Substitutions in an antibody against a ribonuclease P protein

The target was the protein component of ribonuclease P from Parcubacteria group bacterium ADurb.Bin016: MLKKQYHLTKKKDFNRLFKAAETKYYGKLIGVRVVTNGLNYNRFGFIVSRRYCRLATERNLIKRRLASIVKENLCKMVKGYDIVIVVIAPYSLLKFDDLQQELIKAWKKLKLIV

The starting binder was an antibody Fv with a heavy and a light chain: VH: QVQLQQSGPELVRPGASVKMSCKASGYDIINGAIHWVKQRPGQALEWIGMINGHRGKVTLNQKFRGKATLNVDKSSNTAYMQLSSLTSEDSAVYYCARYDYDAAYWGQGTTLTVSS VL: DIQMTQSPASLSASVGETVTITCRASENIDDELTWYQQKQGKSPQLLVYNADNLAEGVPSRFSGSGSGTQFSLKINSLQPEDFGGYFCQHPDPTHWTFGGGTKLEVK

In silico complex, binder last:
């Protein structure tokens, strides 16, 4: 499980990401927004709406999949960013391997891995 | 392990500029931000600003706009702060620092004396 | 901007006493408060992070508490090495704010 320290939880921090994102990725399954922070670690927010995942169990499962993928790649990522991942595809398309593949592509495109 | 080594003391005249350094070791400076902090004798700490080591984004305390300029040299793993238009109010110890979740790392400080 | 109000500004105590230092934030900062010790002529040393977690190597006679806007640092059974400066910090990811500091002096 992704540790609490790596989670975005505050409304002001989400607002900064949506108002002032410095780089963005738009894919088939997810969108990603990134802003610099003043920390030595990355923090992640996961947004899964009812529009795409109707059931609360579906939304929670997809958030867990995203968090697991992030956890596996934490040490490879450049530190110092707040990152939000927004699901933009229906639940039936959100398989683990497809999400993993797209997140790694996003990290490369956003220059968050070296 | 992680260390921040700052440049030595500076004695300068009013109106001059000074550039001080903060060399990071034990990690790559592209990972995270370096913060700069001012402390006048017997006074509280005052945040100057920060620079992201990867993309070079600078965030300054508004009080220090036009006073402080922050830079990073990735090849030497070193952060720099330049102070301009020096006055006696700029006489202080200046720290560089980085903040982890459960740890903080501070340089030893650079003493700046601005004297006529 | 968030302001941190620290009290007392100075405090005299004897070895073996218990002391408490407080910080008040101008708005809710949840648990995002850090405590430092600073000896004269030295850089700050981390004591407590996230209000109540002791940093590695910090003696258990130190403890932090609080959340929201009210925070405390308690030092039980003062030792000679505990005299010096103390300050709180809110390490917001875009702006750091410091308390005014407390000088802890031997009586």
């Amino acid at each position: 499980m992704l540790k609490k320290q790596y989670h975005l939880t505050k409304k002001k921090d989400f607002n900064r990401l949506f108002k002032a994102a410095e780089t963005k990725y738009y894919g088939k399954l997810i969108g990603v927004r990134v802003v610099t922070n003043g920390l030595n670690y990355n923090r992640f927010g996961f947004i899964v709406s009812r529009r795409y995942c109707r059931l609360a169990t579906e939304r929670n499962l997809i958030k867990r999949r995203l968090a697991s993928i992030v956890k596996e790649n934490l040490c490879k990522m450049v530190k110092g960013y707040d990152i939000v991942i927004v699901v933009i595809a229906p639940y039936s398309l959100l398989k683990f391997d497809d999400l993993q593949q797209e997140l790694i592509k996003a990290w490369k495109k956003l220059k968050l891995i070296v | 392990q992680v260390q921040l080594q700052q440049s030595g003391p500076e004695l300068v005249r009013p109106g001059a500029s000074v550039k001080m350094s903060c060399k990071a070791s034990g990690y790559d400076i592209i990972n995270g931000a370096i913060h700069w902090v001012k402390q006048r004798p017997g006074q509280a700490l005052e945040w100057i600003g920060m620079i992201n080591g990867h993309r070079g984004k600078v965030t300054l305390n508004q009080k220090f706009r036009g006073k402080a300029t922050l830079n990073v040299d990735k090849s030497s793993n070193t952060a720099y702060m330049q102070l301009s238009s020096l006055t006696s109010e700029d006489s202080a110890v200046y720290y560089c620092a980085r903040y982890d979740y459960d740890a903080a790392y501070w340089g030893q400080g650079t003493t700046l004396t601005v004297s006529s | 901007d968030i302001q941190m109000t620290q009290s007392p500004a100075s405090l005299s105590a004897s070895v073996g006493e218990t002391v408490t230092i407080t910080c008040r934030a101008s708005e809710n900062i949840d648990d995002e408060l850090t405590w430092y010790q600073q000896k004269q002529g030295k850089s700050p040393q981390l004591l407590v992070y996230n209000a109540d977690n002791l940093a590695e190597g910090v003696p258990s006679r130190f403890s932090g508490s609080g959340s929201g806007t009210q925070f405390s640092l308690k030092i039980n059974s003062l030792q000679p090495e505990d005299f010096g400066g103390y300050f709180c910090q809110h390490p917001d990811p875009t702006h750091w704010t410091f308390g005014g500091g407390t000088k802890l002096e031997v009586k």

The site centred on the target's Asn37 to Tyr41 loop. The heavy chain covered much of it and reached Glu22, Thr23 and the Val78 to Tyr81 stretch, while the light chain faced the basic Lys10, Lys12 and Arg16. Numbering is sequential along each chain. Antibody residues are labelled heavy or light, and unlabelled ones belong to the target.

Nothing was measured at the bench: all structures and binding effects here are a model's predictions. Each step altered the incumbent, the best design up to that point.

In the first step, heavy R55L seemed to diminish predicted affinity. The arginine had lain against Tyr81 and hydrogen-bonded to it, to Thr23 and to the Leu110 backbone. Leucine, shorter and without polar groups, only grazed Tyr81, which probably explains the loss.

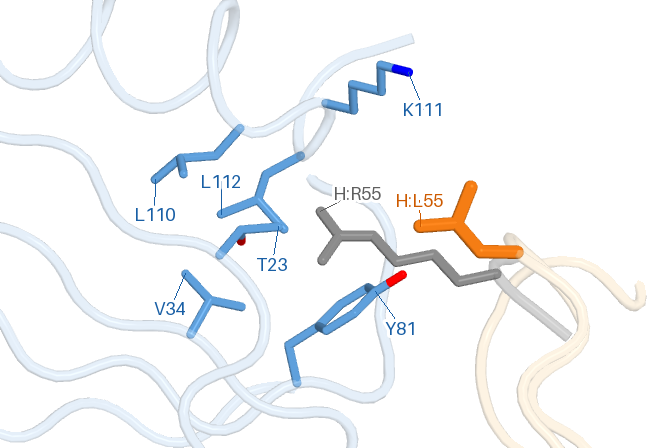
Heavy R55L near Thr23, Tyr81 and Leu110, with the old side chain gray, the new one orange and target residues blue. Throughout, dashed lines are the polar contacts of just the one model drawn; the description keeps to bonds found in a majority of the models.

Affinity with heavy R55L and light D31A/D92G was estimated to be far below the incumbent's. The leucine rested on Tyr81 but again made no hydrogen bonds. Light Gly92 gave up the salt bridge to Lys12, although light Glu27 picked one up, and light position 31 had no steady contact either way. The light pair presumably deepened the loss.

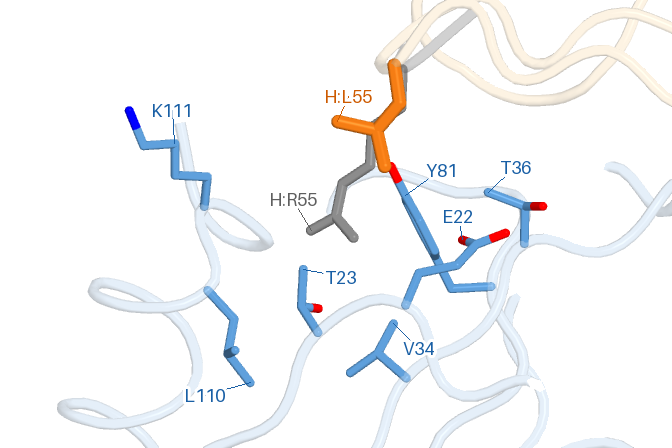
Heavy R55L beside Thr23, Tyr81 and Leu110.

With heavy A33V/R55G/R98L, the binder was predicted to grip worse. Heavy Val33 stayed on Gly38 and added a backbone hydrogen bond to Asn40, but heavy Leu98 could not keep the arginine's bond to that residue. Glycine stripped heavy position 55 of its polar contacts, and heavy Asn31 and Gly32 let go of Lys79.

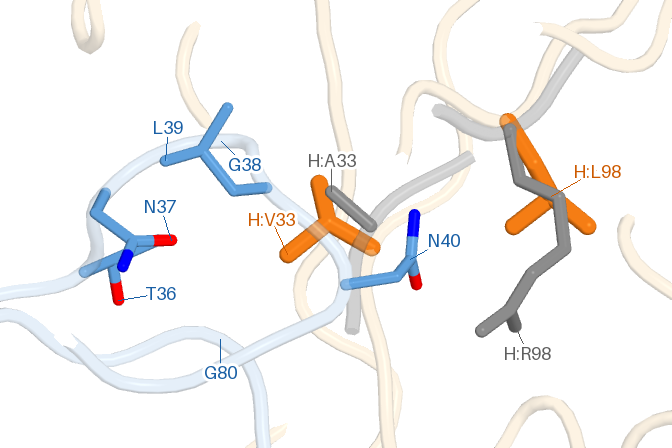
Heavy A33V/R98L around Gly38 and Asn40.

Light T94D appeared to weaken computed binding. The aspartate kept the threonine's contact with Arg16 and added a salt bridge, while neighbouring light Pro93 left Leu39. The contacts do not clearly explain this, though a surface salt bridge may not repay the cost of shedding water.

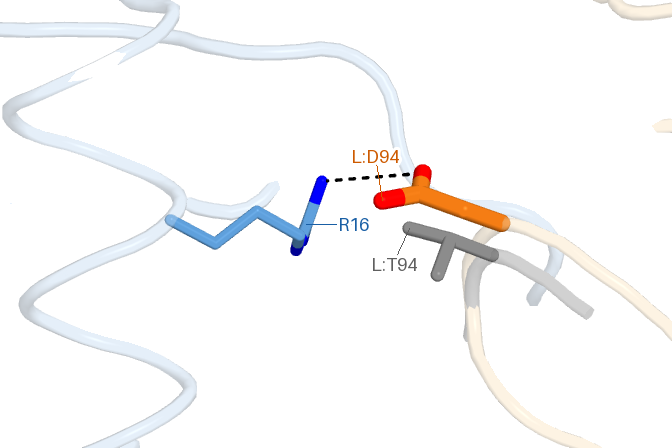
Light T94D next to Arg16.

The heavy I30F/R55I/Y101L variant had a lower estimated affinity than the incumbent. Heavy Phe30 lost the isoleucine's faint touch on Val78 and Lys79, whereas heavy Leu101 still met Gln5 and Tyr41. Heavy Ile55 exchanged the arginine's hydrogen bonds for contact with Thr36, and heavy Lys57 parted from Glu22.

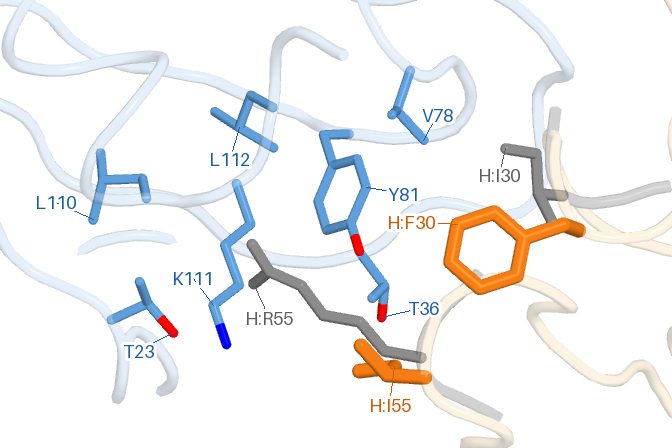
Heavy R55I/I30F with Thr23, Thr36, Val78 and Tyr81.

With light D92S, the modelled grip stayed about the same. Serine dropped the salt bridge to Lys12 and found no steady partner, suggesting that this charge pair contributed little. The incumbent stayed.

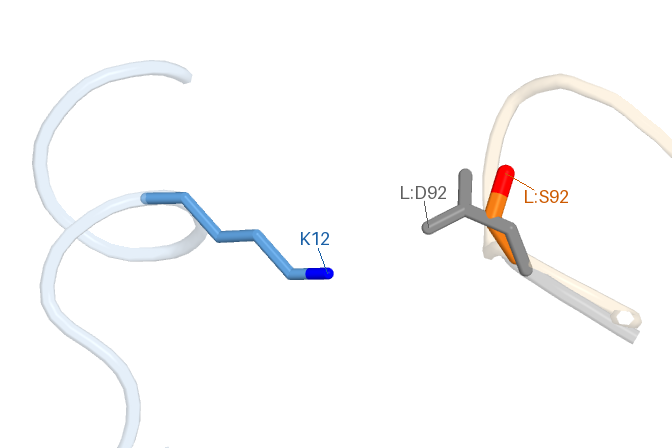
Light D92S near Lys12.

Heavy I30V/R55V/Y101H seemed to reduce predicted affinity. Heavy Val30 remained marginal, and heavy His101 kept the tyrosine's partners while adding a hydrogen bond to Gln5. Heavy Val55 only brushed Thr36 and Tyr81. The missing arginine was a likely cause, although these substitutions were not separated.

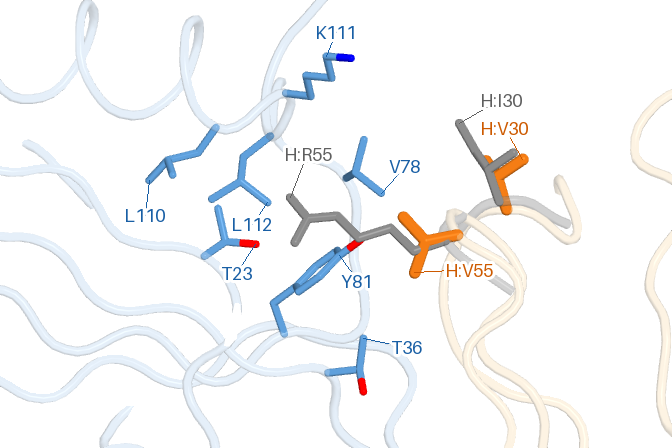
Heavy R55V/I30V with Thr23, Thr36, Val78 and Tyr81.

The heavy K57H variant's affinity was estimated to fall below the incumbent's. Histidine still touched Thr36 but lost the lysine's salt bridge to Glu22, and light Pro93 lost its backbone bond to Gly38. A long, charged side chain probably suits Glu22 better than a short, mostly neutral ring.

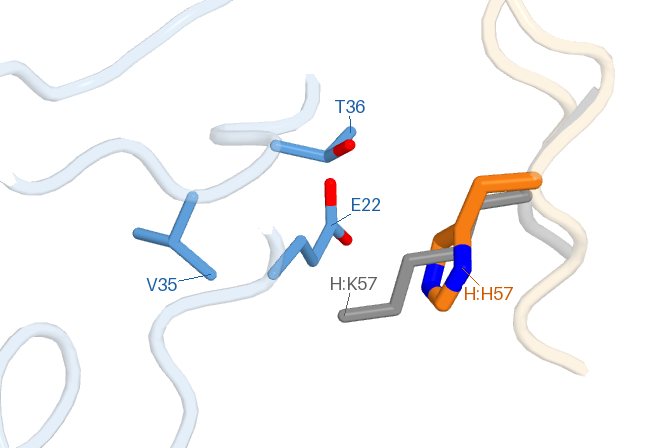
Heavy K57H beside Glu22 and Thr36.

With heavy R98E, the binder was expected to hold the target less well. Glutamate contacted and hydrogen-bonded to Asn40 just as arginine had, while a backbone bond to Asn40 disappeared at heavy Tyr99 and appeared at heavy Asn31. These small shifts leave the result unexplained.

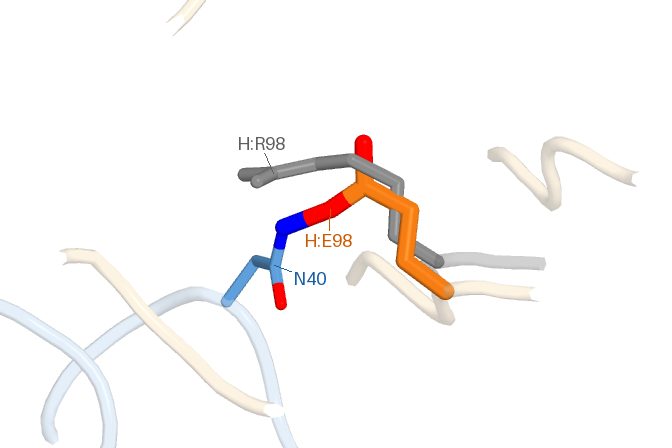
Heavy R98E next to Asn40.

Heavy N52T/H54Y with light P93G appeared to lower computed affinity. Heavy Thr52 drew back from Thr36. Heavy Tyr54 kept Val78 and reached Val114 and the Lys111 backbone, but abandoned the histidine's hydrogen bond to Tyr81. Light Gly93 lost the proline's hold on Gly38 and Leu39. Any of these could have contributed.

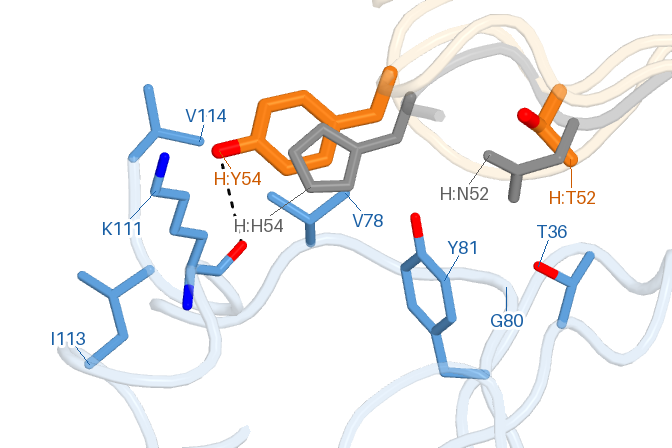
Heavy H54Y/N52T among Thr36, Val78, Tyr81, Lys111 and Val114.

Affinity with heavy A33S/D102N and light H95R was estimated to exceed the incumbent's, and all three substitutions were carried forward. Heavy Ser33 traded the alanine's contact with Gly38 for a backbone hydrogen bond to Asn40. Heavy His54 gained a bond to the Lys111 backbone, while heavy Arg98 lost its bond to Asn40. The other two positions had no steady target contact before or after, so any effect of theirs was probably indirect. No one substitution can take the credit.

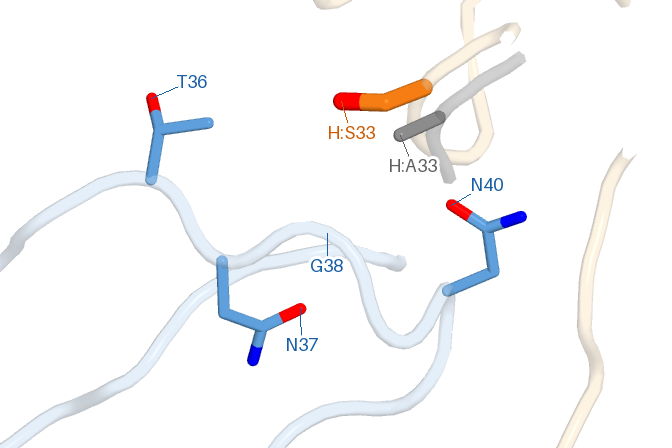
Heavy A33S beside Gly38 and Asn40.

With heavy Y101P, the predicted grip was about the same as the new incumbent's, and the substitution was not kept. Proline stayed against Tyr41 but lost Gln5, while heavy Asp100 gained a bond to the Asn40 backbone. An aromatic ring did not appear essential here.

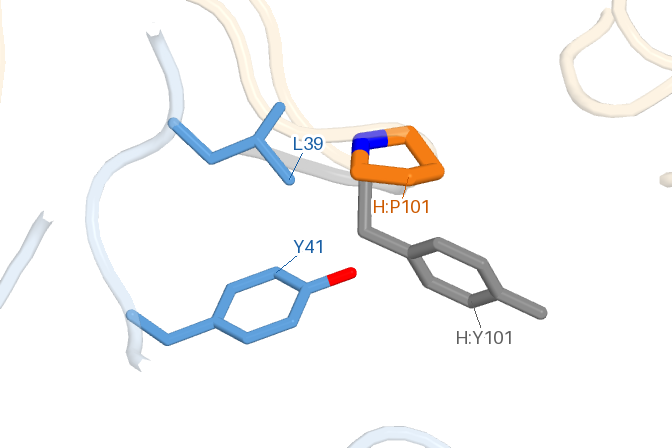
Heavy Y101P near Leu39 and Tyr41, with the old binder laid onto the new pose.

Light W96R seemed to enhance predicted affinity, and this variant became the incumbent. Tryptophan had only skimmed Gly38, and arginine did little more with Gly38 and Leu39. Around it, however, heavy Asn31 gained a backbone bond to Asn40, heavy Tyr99 paired with the Asn40 backbone, and heavy Ser33 settled on Gly38, while light Pro93 released Gly38 and Leu39. The benefit may have come from reseating the target loop against the heavy chain.

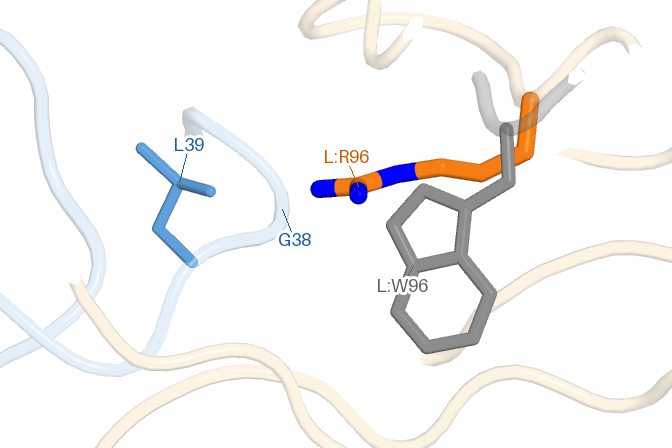
Light W96R near Gly38 and Leu39.

The variant with heavy Y101L and light E32D/R96I had an estimated affinity far below the incumbent's. Heavy Leu101 preserved the contacts with Gln5 and Tyr41. Light Glu32 had bridged to Lys10 and Lys12, but the shorter aspartate reached only Lys10, and light Ile96 had no steady contact. Heavy Arg55 also lost Thr23, and light Asp31 its salt bridge to Lys10, so the damage looked widespread.

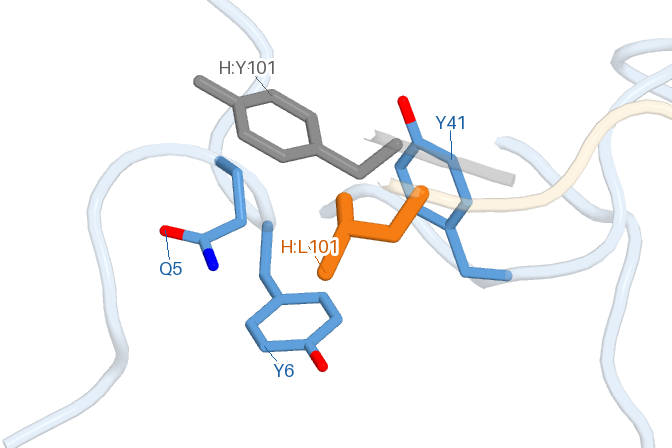
Heavy Y101L with Gln5, Tyr6 and Tyr41.

With light P93F, the binder was modelled to grip about as well, and the incumbent stood. Phenylalanine kept the proline's contacts with Arg16 and Asn37 and extended to Val35 and Thr36. Heavy His35 and Met50 no longer pressed on Gly38, which may have offset that gain.

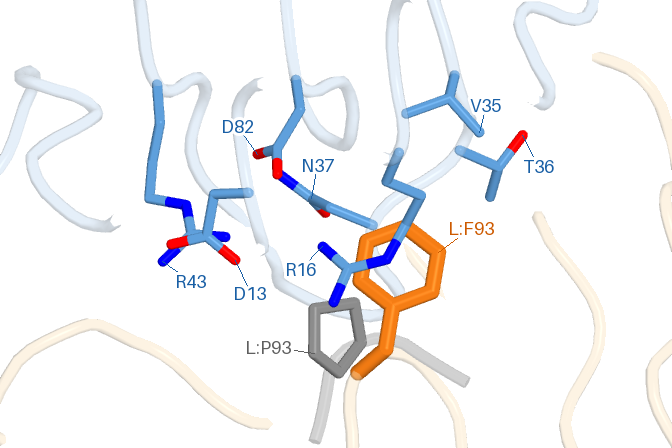
Light P93F among Arg16, Val35, Thr36 and Asn37.

Heavy S33T/D100I/Y101N appeared to cut predicted affinity sharply. Heavy Thr33 reproduced the serine's contacts, heavy Ile100 was as peripheral as the aspartate, and heavy Asn101 kept Tyr41 but not Gln5. Hydrogen bonds from heavy Asn31 to Asn40 and from heavy Arg55 to Thr23 vanished. The local changes hardly account for so large a drop.

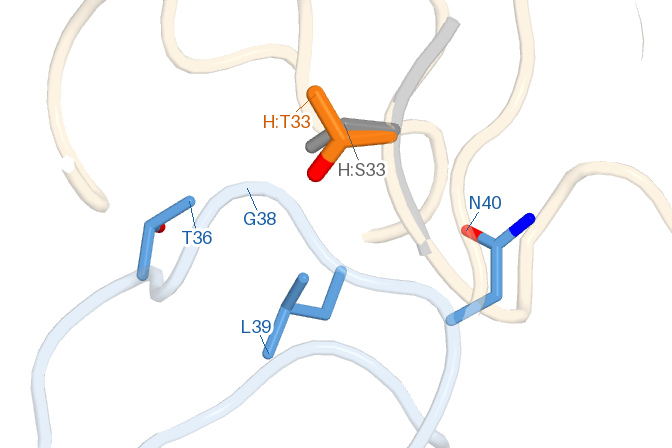
Heavy S33T beside Gly38, Leu39 and Asn40.

Affinity with heavy S33V/Y101H and light P93V was estimated to be much lower than the incumbent's. Heavy Val33 kept Gly38 but lost the bond to Asn40, and heavy His101 retained only Tyr41. Light Val93 shifted from Arg16 and Asn37 to Gly38 and Leu39. Again heavy Asn31 lost Asn40 and heavy Arg55 lost Thr23, hinting at a disturbed fit across the site.

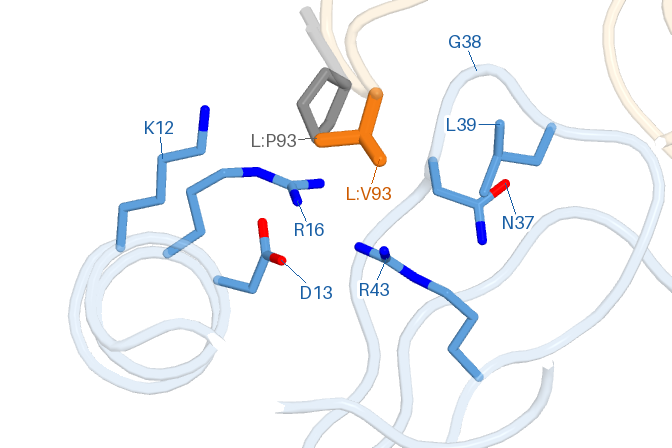
Light P93V with Arg16, Asn37, Gly38 and Leu39.

With heavy Y99H, the computed grip was worse. The tyrosine's backbone had hydrogen-bonded to that of Asn40, which histidine scarcely reached. Heavy Asn31 also lost its bond there, although light Arg96 gained one to Gly38. The tyrosine side chain may have served to hold its own backbone in place.

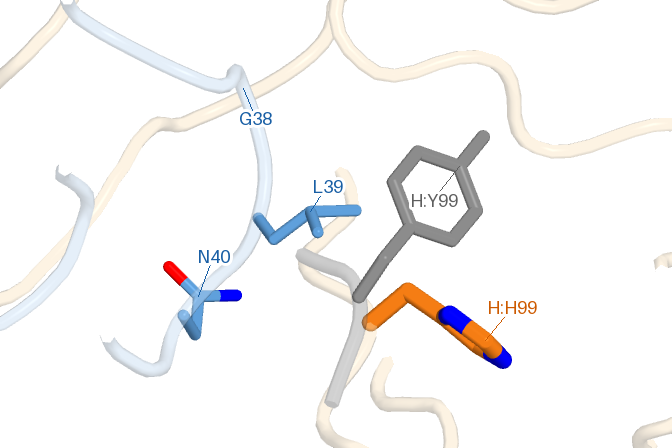
Heavy Y99H near Gly38, Leu39 and Asn40.

The best design overall carried heavy A33S/D102N and light H95R/W96R. It was predicted to bind far better than the start, with a confidently modelled interface.

Its sequence was: VH: QVQLQQSGPELVRPGASVKMSCKASGYDIINGSIHWVKQRPGQALEWIGMINGHRGKVTLNQKFRGKATLNVDKSSNTAYMQLSSLTSEDSAVYYCARYDYNAAYWGQGTTLTVSS VL: DIQMTQSPASLSASVGETVTITCRASENIDDELTWYQQKQGKSPQLLVYNADNLAEGVPSRFSGSGSGTQFSLKINSLQPEDFGGYFCQHPDPTRRTFGGGTKLEVK

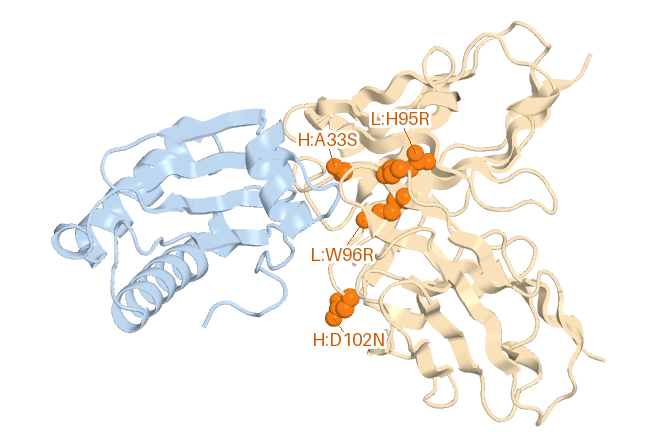
The final complex, with the target pale blue, the binder pale orange and side chains that differ from the start as orange spheres.

Against this target, the predictions favor a close, largely backbone-mediated fit around Gly38 and Asn40, supplied by heavy Asn31, Ser33, His35 and Tyr99. They also favor long, basic side chains at heavy positions 55 and 57: arginine to reach Thr23, Tyr81 and the Leu110 backbone, and lysine to pair with Glu22. The best design kept heavy His54 on Tyr81 and acidic light Asp31 and Glu32 facing Lys10. Arginine was preferred to tryptophan at light position 96, and to glutamate at heavy position 98, despite little difference in direct contact.

There appeared to be room for serine at light position 92, phenylalanine at light position 93 and proline at heavy position 101. The predictions argue against nonpolar replacements for heavy Arg55, and against branched side chains at heavy position 33, though those were only tried in combination. They also warn against adding a contact for its own sake, since neither a new salt bridge to Arg16 nor a larger ring nearby improved modelled binding.